User: The target is a GAF domain-containing protein from Streptomyces: MHERESLIRHLGVPTGPDEIMDEFATSLATSTDFLYGFVNVFLAQQTFVGLHNPPPDSGHMILGRSMSLEHGWCPAVVRRRMALPLHDVYANCRFAGNYVVDAVGIRSYFGSPLIHPETGITLGTVCVIDPDVRTLADSRRLLGLVKSAGAEVLHTLIASANDR

The starting design is a 72-residue minibinder: MDKKAVEKFLRKVAEETEKEFEEAGYDEQDFTEMMHLYLNSEGSFGGFTFEDEDEIDEILEEIYLEQERRRQ

Folding the sequences together gives this model.
């Protein structure tokens, strides 16, 4: 916890809304055809420094910039240090009892950790969520996209730190 | 967790996907992530604790290393 916060500060990683991180979140949501995209930095809460919501008039919930560390699936990604592909969160009951399922109506999640290569410290995640299930067949592509997006975000964060 | 049933399932899926994953150039992390995808898609298994997930990853490591040894 303290080591992560120290690294975030040292690298100058955004700790609030960031236009470039929003662009990454939108690009990921668009390329995967998911309604929501995130660049999620783990601080006292899950902090969505990049956020893509569906249109306000779409009838879908508009999410804010933070979430409790106890909610969603990204805490598992950070703990396990592995991408988590959930094409249908109800396919296994261990993921179905989640506030995000109940409050937002989400049925699919793909997330990948942002692991700092020199320290091995996980800064957070990139992820997408959607109210529709995805097919098992498409899940390899979706997993590849979120892992690639995570690598690009991490590269951008490190490049920005080096320029300072 | 029913460890024997989980291992039997994972070994079956790993065998069924071995050629495709080899052709795709998957490393051990890719393999593990995909096996969790298949496990999480199988509705007959209950919730897993943090300790259960560690045991699953140990099973997957063993399977992956067995596959690697067969190719040498």
């Amino acid at each position: 916890m303290h080591e992560r916060e120290s690294l975030i500060r040292h690298l100058g990683v955004p700790t609030g809304p960031d236009e470039i991180m929003d662009e990454f979140a939108t690009s990921l949501a668009t390329s995967t055809d998911f309604l929501y995209g995130f660049v999620n930095v783990f601080l006292a809460q899950q902090t969505f420094v990049g956020l893509h919501n569906p249109p306000p008039d779409s009838g879908h919930m508009i999410l804010g910039r933070s979430m409790s560390l106890e909610h969603g699936w990204c805490p598992a990604v950070v703990r396990r240090r592995m991408a988590l592909p959930l094409h249908d969160v109800y396919a296994n009951c261990r993921f179905a009892g989640n506030y995000v399922v109940d409050a937002v109506g989400i049925r699919s999640y793909f997330g990948s950790p942002l692991i700092h290569p020199e320290t091995g410290i996980t800064l957070g995640t990139v992820c997408v969520i959607d109210p529709d299930v995805r097919t098992l067949a498409d899940s390899r592509r979706l997993l590849g996209l979120v892992k690639s997006a995570g690598a690009e975000v991490l590269h951008t964060l490190i490049a920005s730190a080096n320029d300072r | 967790m029913d460890k024997k049933a989980v291992e039997k399932f994972l070994r079956k899926v790993a065998e069924e996907t071995e050629k495709e994953f080899e052709e795709a150039g998957y490393d051990e992390q890719d393999f593990t992530e995909m096996m969790h995808l298949y496990l999480n898609s199988e509705g007959s298994f209950g919730g897993f604790t943090f300790e259960d997930e560690d045991e699953i990853d140990e099973i997957l490591e063993e399977i992956y290393l067995e596959q690697e040894r067969r190719r040498q």

How does it sit?

Advisor: Every structure and outcome here is a model's prediction, with nothing measured in a lab. Residues numbered 79 and up are the target's; lower numbers are the binder's.

Helix 2 lies across the site, with D30 and E33 pairing with K147, and L37 resting on P85 and L136. E20 in helix 1 pairs with R140. The loop after helix 2 meets N92 and R94, while helix 3 brings E53 and D57 to the arginines around R80. This design is our initial template, the best so far, against which a mutant is judged.

User: Take E15→K with L37→F. E15 has no stable contact, and L37 touches P85 and L136. Is predicted binding tightened or loosened?

Advisor: Seemingly neither, so the template stays. K15 finds no partner. F37 adds H87 and S139, but Y38 leaves L136 and F48 leaves R94, so gains and losses may cancel.

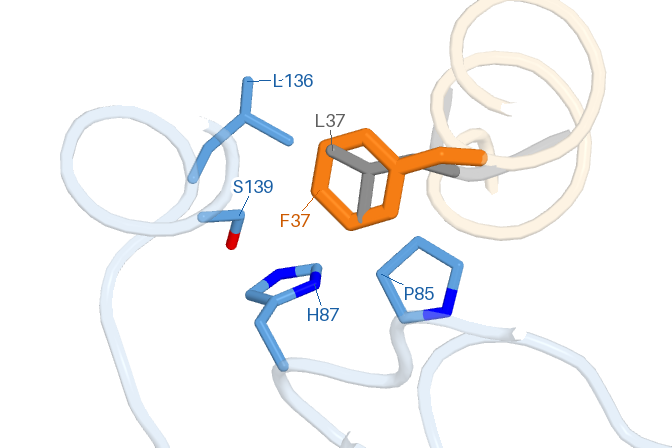
L37→F beside P85, H87, L136 and S139, with the old side chain gray, the new one orange and target residues blue. The close-ups each come from a single predicted structure, whose polar contacts are dashed; the text follows the consensus of the predictions, so the two can differ.

User: Besides pairing with K147, E33 lies against M82 and A83 and hydrogen-bonds to the A83 backbone. Does predicted binding get worse or better with E33→G?

Advisor: Much worse, most likely. The model cannot place the binder reliably. Glycine removes every side-chain interaction, suggesting that this glutamate is an anchor.

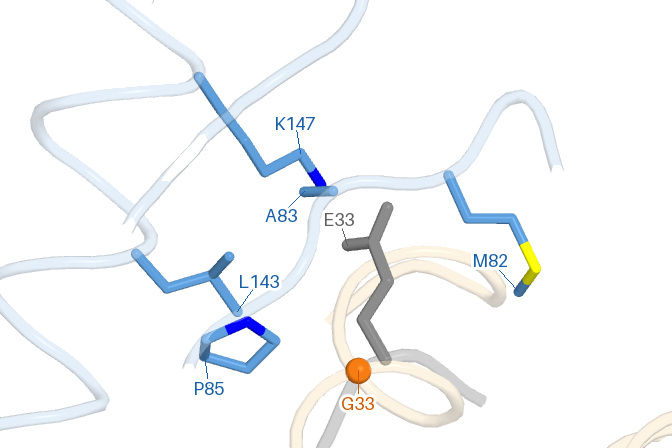
E33→G with M82, A83, P85, L143 and K147.

User: E20 pairs with R140, E33 with K147, and S41 hydrogen-bonds to H87. Do E20→Y, E33→Y and S41→T together reduce predicted binding?

Advisor: Yes, sharply, and again the placement is uncertain. Removing two acids that face positive residues is a plausible cause, though the three mutations cannot be separated.

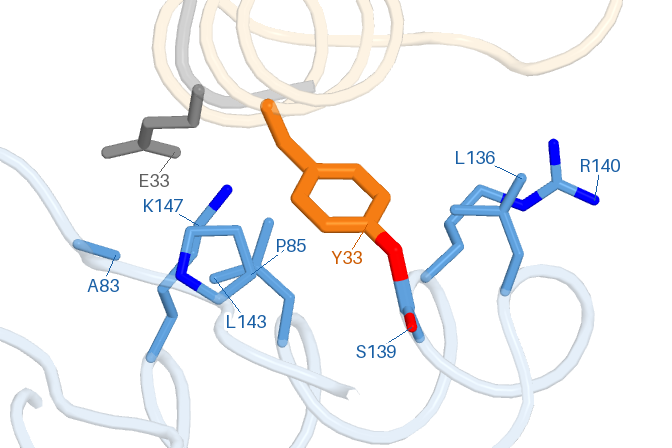
E33→Y amid A83, P85, L143 and K147.

User: F21, in helix 1, only grazes R140. With F21→N, is predicted binding tightened or loosened?

Advisor: Tightened, by the look of it, and this becomes the template. N21 hydrogen-bonds to R140, and L37 and S41 settle against H87, although F48 leaves R94. An amide oxygen probably suits the arginine better than a ring that hardly reaches it.

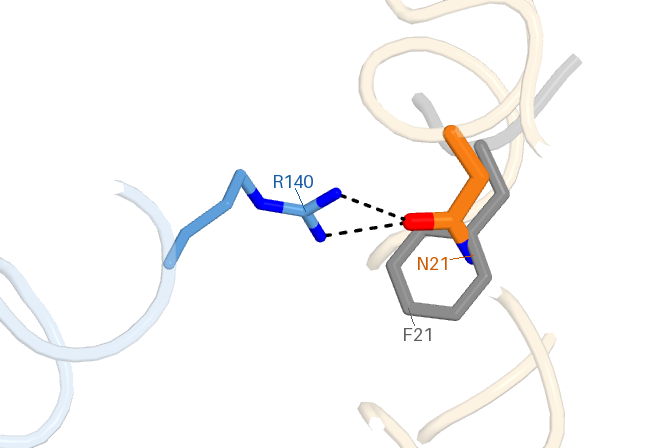
F21→N next to R140.

User: G47, in the loop, brushes N92 and C93. Is G47→T expected to bind worse or better?

Advisor: Most likely neither, and the template keeps G47. Threonine only skims C93 and R94, apparently fitting without adding anything useful.

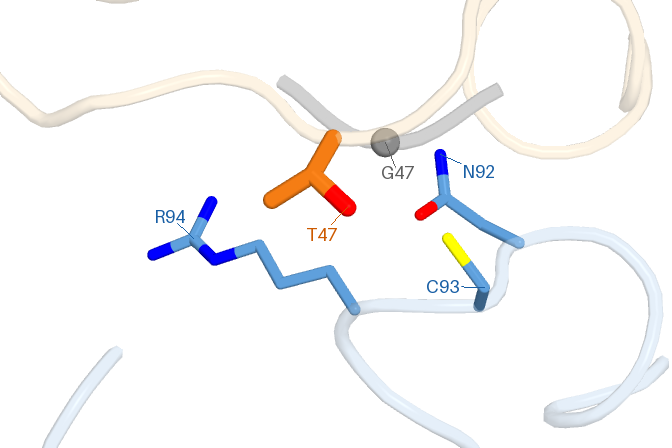
G47→T near N92, C93 and R94.

User: D57 forms a salt bridge with R80. Does D57→E reduce predicted binding?

Advisor: Yes, severely, leaving no dependable model of the complex. The charge is unchanged, so the extra carbon may put the carboxylate out of position.

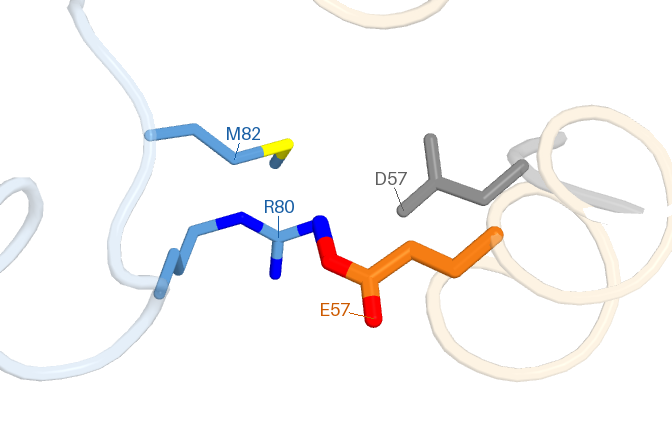
D57→E with R80 and M82.

User: In this template N40 lightly touches N92, R94, F95 and their neighbors, while F50 rests on R79. With N40→D and F50→Y, is predicted binding tightened or loosened?

Advisor: Greatly loosened, by the look of it. Yet D40 bonds to N92 and pairs with R94, and Y50 hydrogen-bonds to R79. Meanwhile L37 and S41 lose H87, and E53 stops packing against R80. The new bonds may come at the expense of the overall fit.

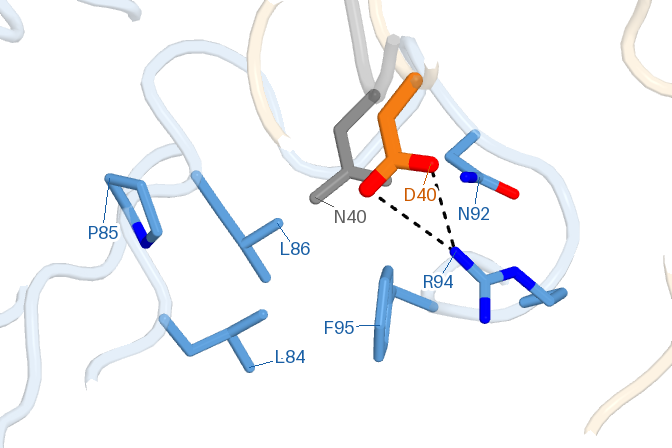
N40→D among L86, N92, R94 and F95.

User: H36, in helix 2, just reaches R80. Does predicted binding get worse or better with H36→D?

Advisor: Far worse, most likely, with no trustworthy placement. An acid near arginine sounds attractive, but E53 and D57 already serve R80, and another negative charge may crowd them.

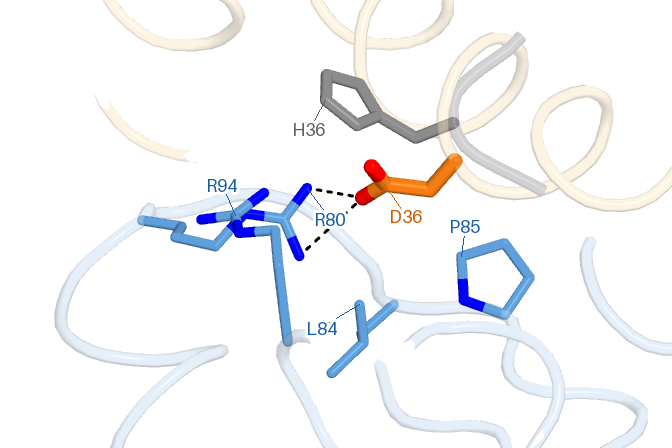
H36→D with R80, L84, P85 and R94.

User: E28 makes no lasting target contact, and F50 lies on R79. Do E28→L and F50→M reduce predicted binding?

Advisor: No, they increase it, and both enter the template. L28 stays off the target, M50 keeps the R79 contact, and N40 gains a hydrogen bond to R94. Flexible methionine might fit better, or leucine might stabilize helix 2; neither is tested alone.

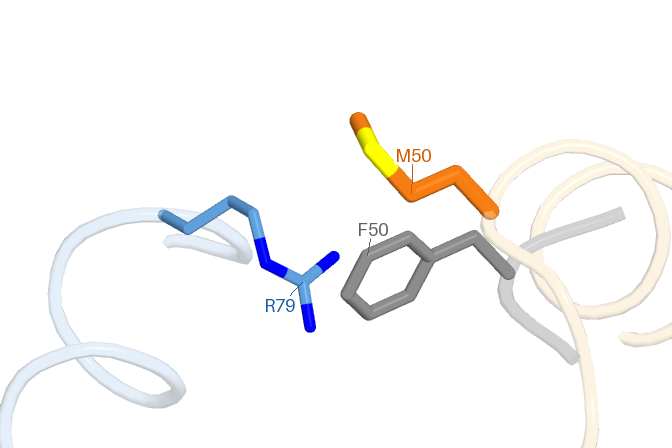
F50→M against R79.

User: T17 grazes R140, and Q29 leans on M82. With T17→Y and Q29→D, is predicted binding tightened or loosened?

Advisor: Loosened, by the look of it. Y17 still only grazes R140, and D29 gives up M82 for a faint touch on K147. N21 and G25 gain contacts with R140, but E20 and Y26 lose their bonds to it, probably a poor exchange.

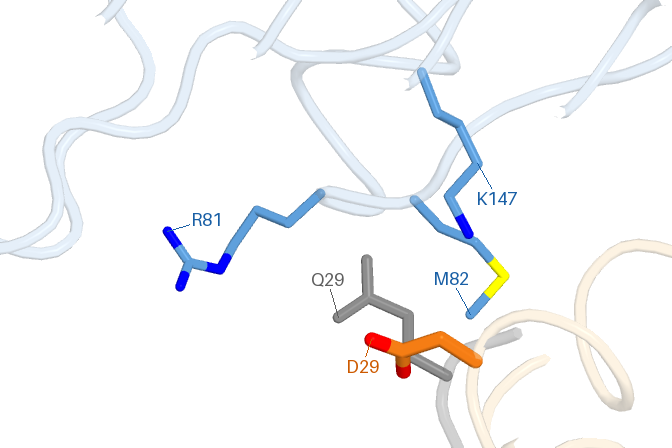
Q29→D near R81, M82 and K147.

User: N21 bonds to R140, G47 skims C93 and R94, and M50 touches R79. Is the mutant with N21→F, G47→S and M50→F expected to bind worse or better?

Advisor: Much worse, most likely. S47 and F50 make similar contacts to before, but position 21 and Y26 lose their hydrogen bonds to R140, and N40 loses its bond to R94. Undoing two accepted mutations seems a likelier cause than the serine.

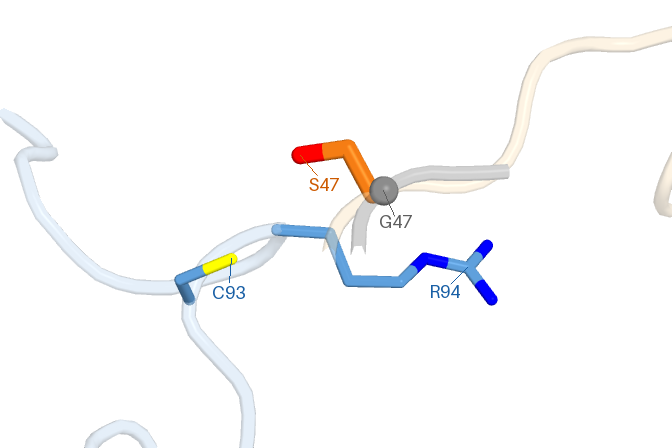
G47→S beside C93 and R94.

User: G46, in the loop, barely meets N92, C93 and R94. Does G46→Q reduce predicted binding?

Advisor: No, binding holds, and the template is unchanged. Q46 lies against N92 and C93 and hydrogen-bonds to the C93 backbone. That may be offset by L37 losing S139 and N40 losing L86.

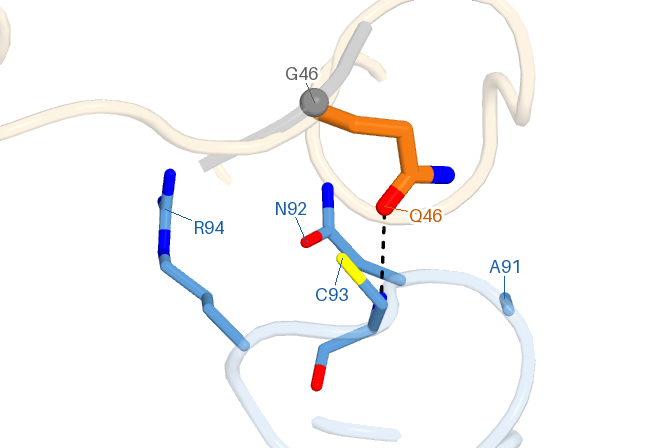
G46→Q with A91, N92, C93 and R94.

User: E20 pairs with R140, and M34 now rests against it. With E20→D and M34→R, is predicted binding tightened or loosened?

Advisor: Loosened, by the look of it. Both new residues hardly touch R140, and Y26 lets go too. Aspartate may be too short for the salt bridge, and R34 may repel the target's arginine.

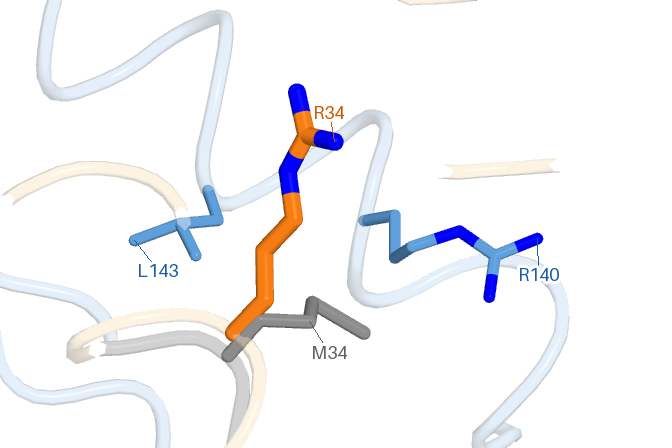
M34→R facing R140 and L143.

User: Q29 touches M82, the E42 backbone bonds to N92, and G47 brushes C93 and R94. Does predicted binding get worse or better with Q29→M, E42→M and G47→Q?

Advisor: Far worse, most likely. Q47 reaches R94, but M29 has no stable contact and M42 only skims L136. Positions 42 and 45 both lose backbone bonds to N92, suggesting that the loop is displaced.

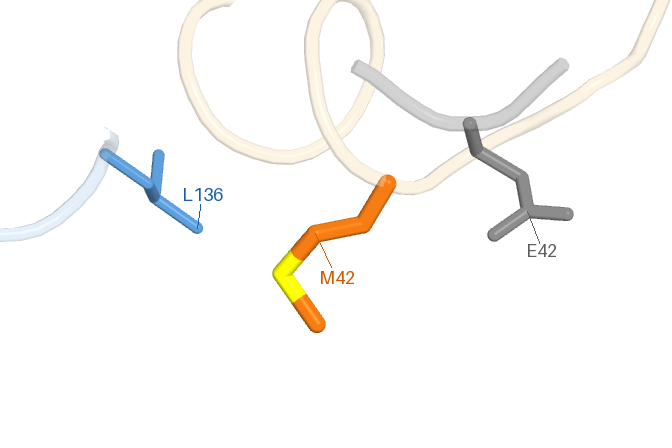
E42→M near L136.

User: Here H36 hydrogen-bonds to R80, L37 contacts P85, H87, L136 and S139, and G46 skims N92 through R94. Do H36→W, L37→F and G46→Q reduce predicted binding?

Advisor: No, they increase it, and all three join the template. W36 lightly touches R80, M82 and R94, F37 keeps leucine's partners, and Q46 again bonds to the C93 backbone. The latter two mutations appeared in mutants that broke even, so tryptophan or the combination may be responsible. The contacts don't settle which.

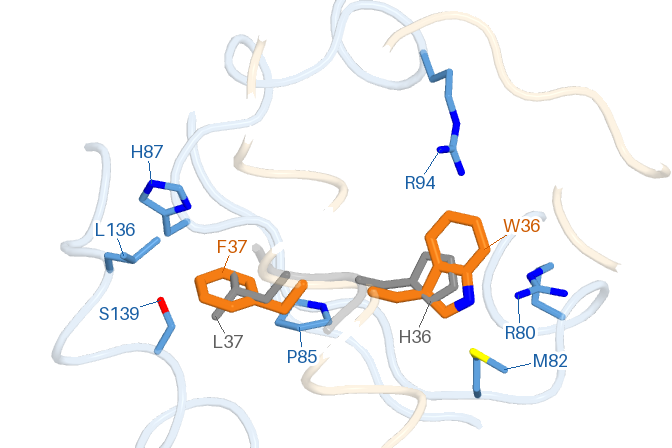
L37→F and H36→W among R80, M82, P85, H87, R94 and L136.

User: N40 bonds to R94 and touches F95, while Q46 holds N92 and C93. With N40→Y and Q46→G, is predicted binding tightened or loosened?

Advisor: Loosened, by the look of it. Y40 rests on L84, L86 and F95, and G46 makes a backbone bond to N92. But the bonds to R94 and C93 vanish, F45 loses N92, and F48 leaves R94. Extra greasy contact apparently cannot replace that network.

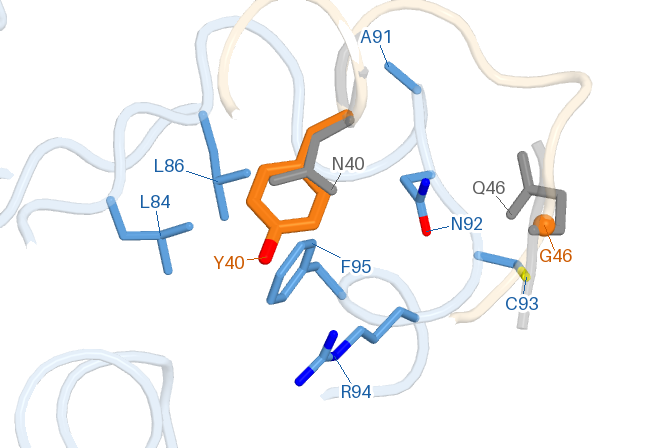
N40→Y and Q46→G with L84, L86, N92, C93, R94 and F95.

User: W36 brushes R80, M82 and R94, and Q46 bonds to C93. Is W36→G with Q46→G expected to bind worse or better?

Advisor: Worse, most likely. G36 has no stable contact, G46 merely grazes N92 and C93, and E53 no longer packs against R80. Lost bulk could matter, as could glycine weakening helix 2.

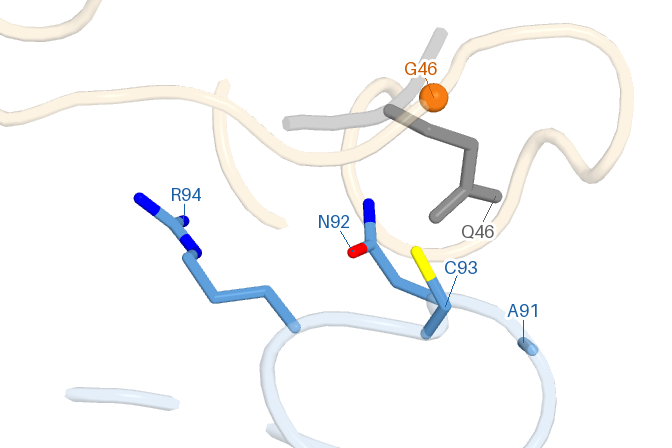
Q46→G beside A91, N92, C93 and R94.

User: Which design is best overall?

Advisor: The template carrying F21→N, E28→L, H36→W, L37→F, G46→Q and F50→M. It has a confidently modelled interface and is predicted to bind far better than the start: MDKKAVEKFLRKVAEETEKENEEAGYDLQDFTEMMWFYLNSEGSFQGFTMEDEDEIDEILEEIYLEQERRRQ

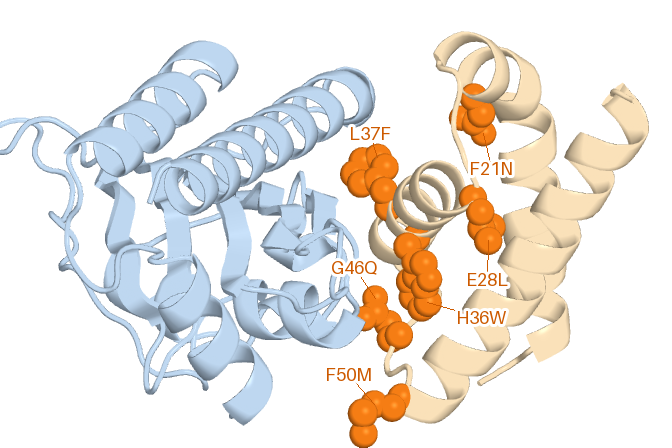
The final complex, with the target pale blue, the binder pale orange and the changed side chains as orange spheres.

User: What does this target want from a binder?

Advisor: The predictions favor well-placed acids against its positive residues: D30 and E33 at K147, E20 at R140, E53 among R79, R80 and R94, and aspartate specifically at 57 for R80. They also favor neutral hydrogen-bonding partners, with N21 and Y26 at R140, N40 at R94, and a loop whose backbone holds N92.

Between these, they favor leucine or phenylalanine at 37 over P85 and L136. W36, Q46 and M50 belong to the best design, though they help only in combinations as far as these mutants show.

They disfavor removing E33, lengthening D57 and putting aspartate at 36. Less certainly, since other mutations come along, they disfavor shortening E20, placing arginine at 34, and replacing N40 with aspartate or tyrosine. A new contact seems worthwhile only if the surrounding network survives.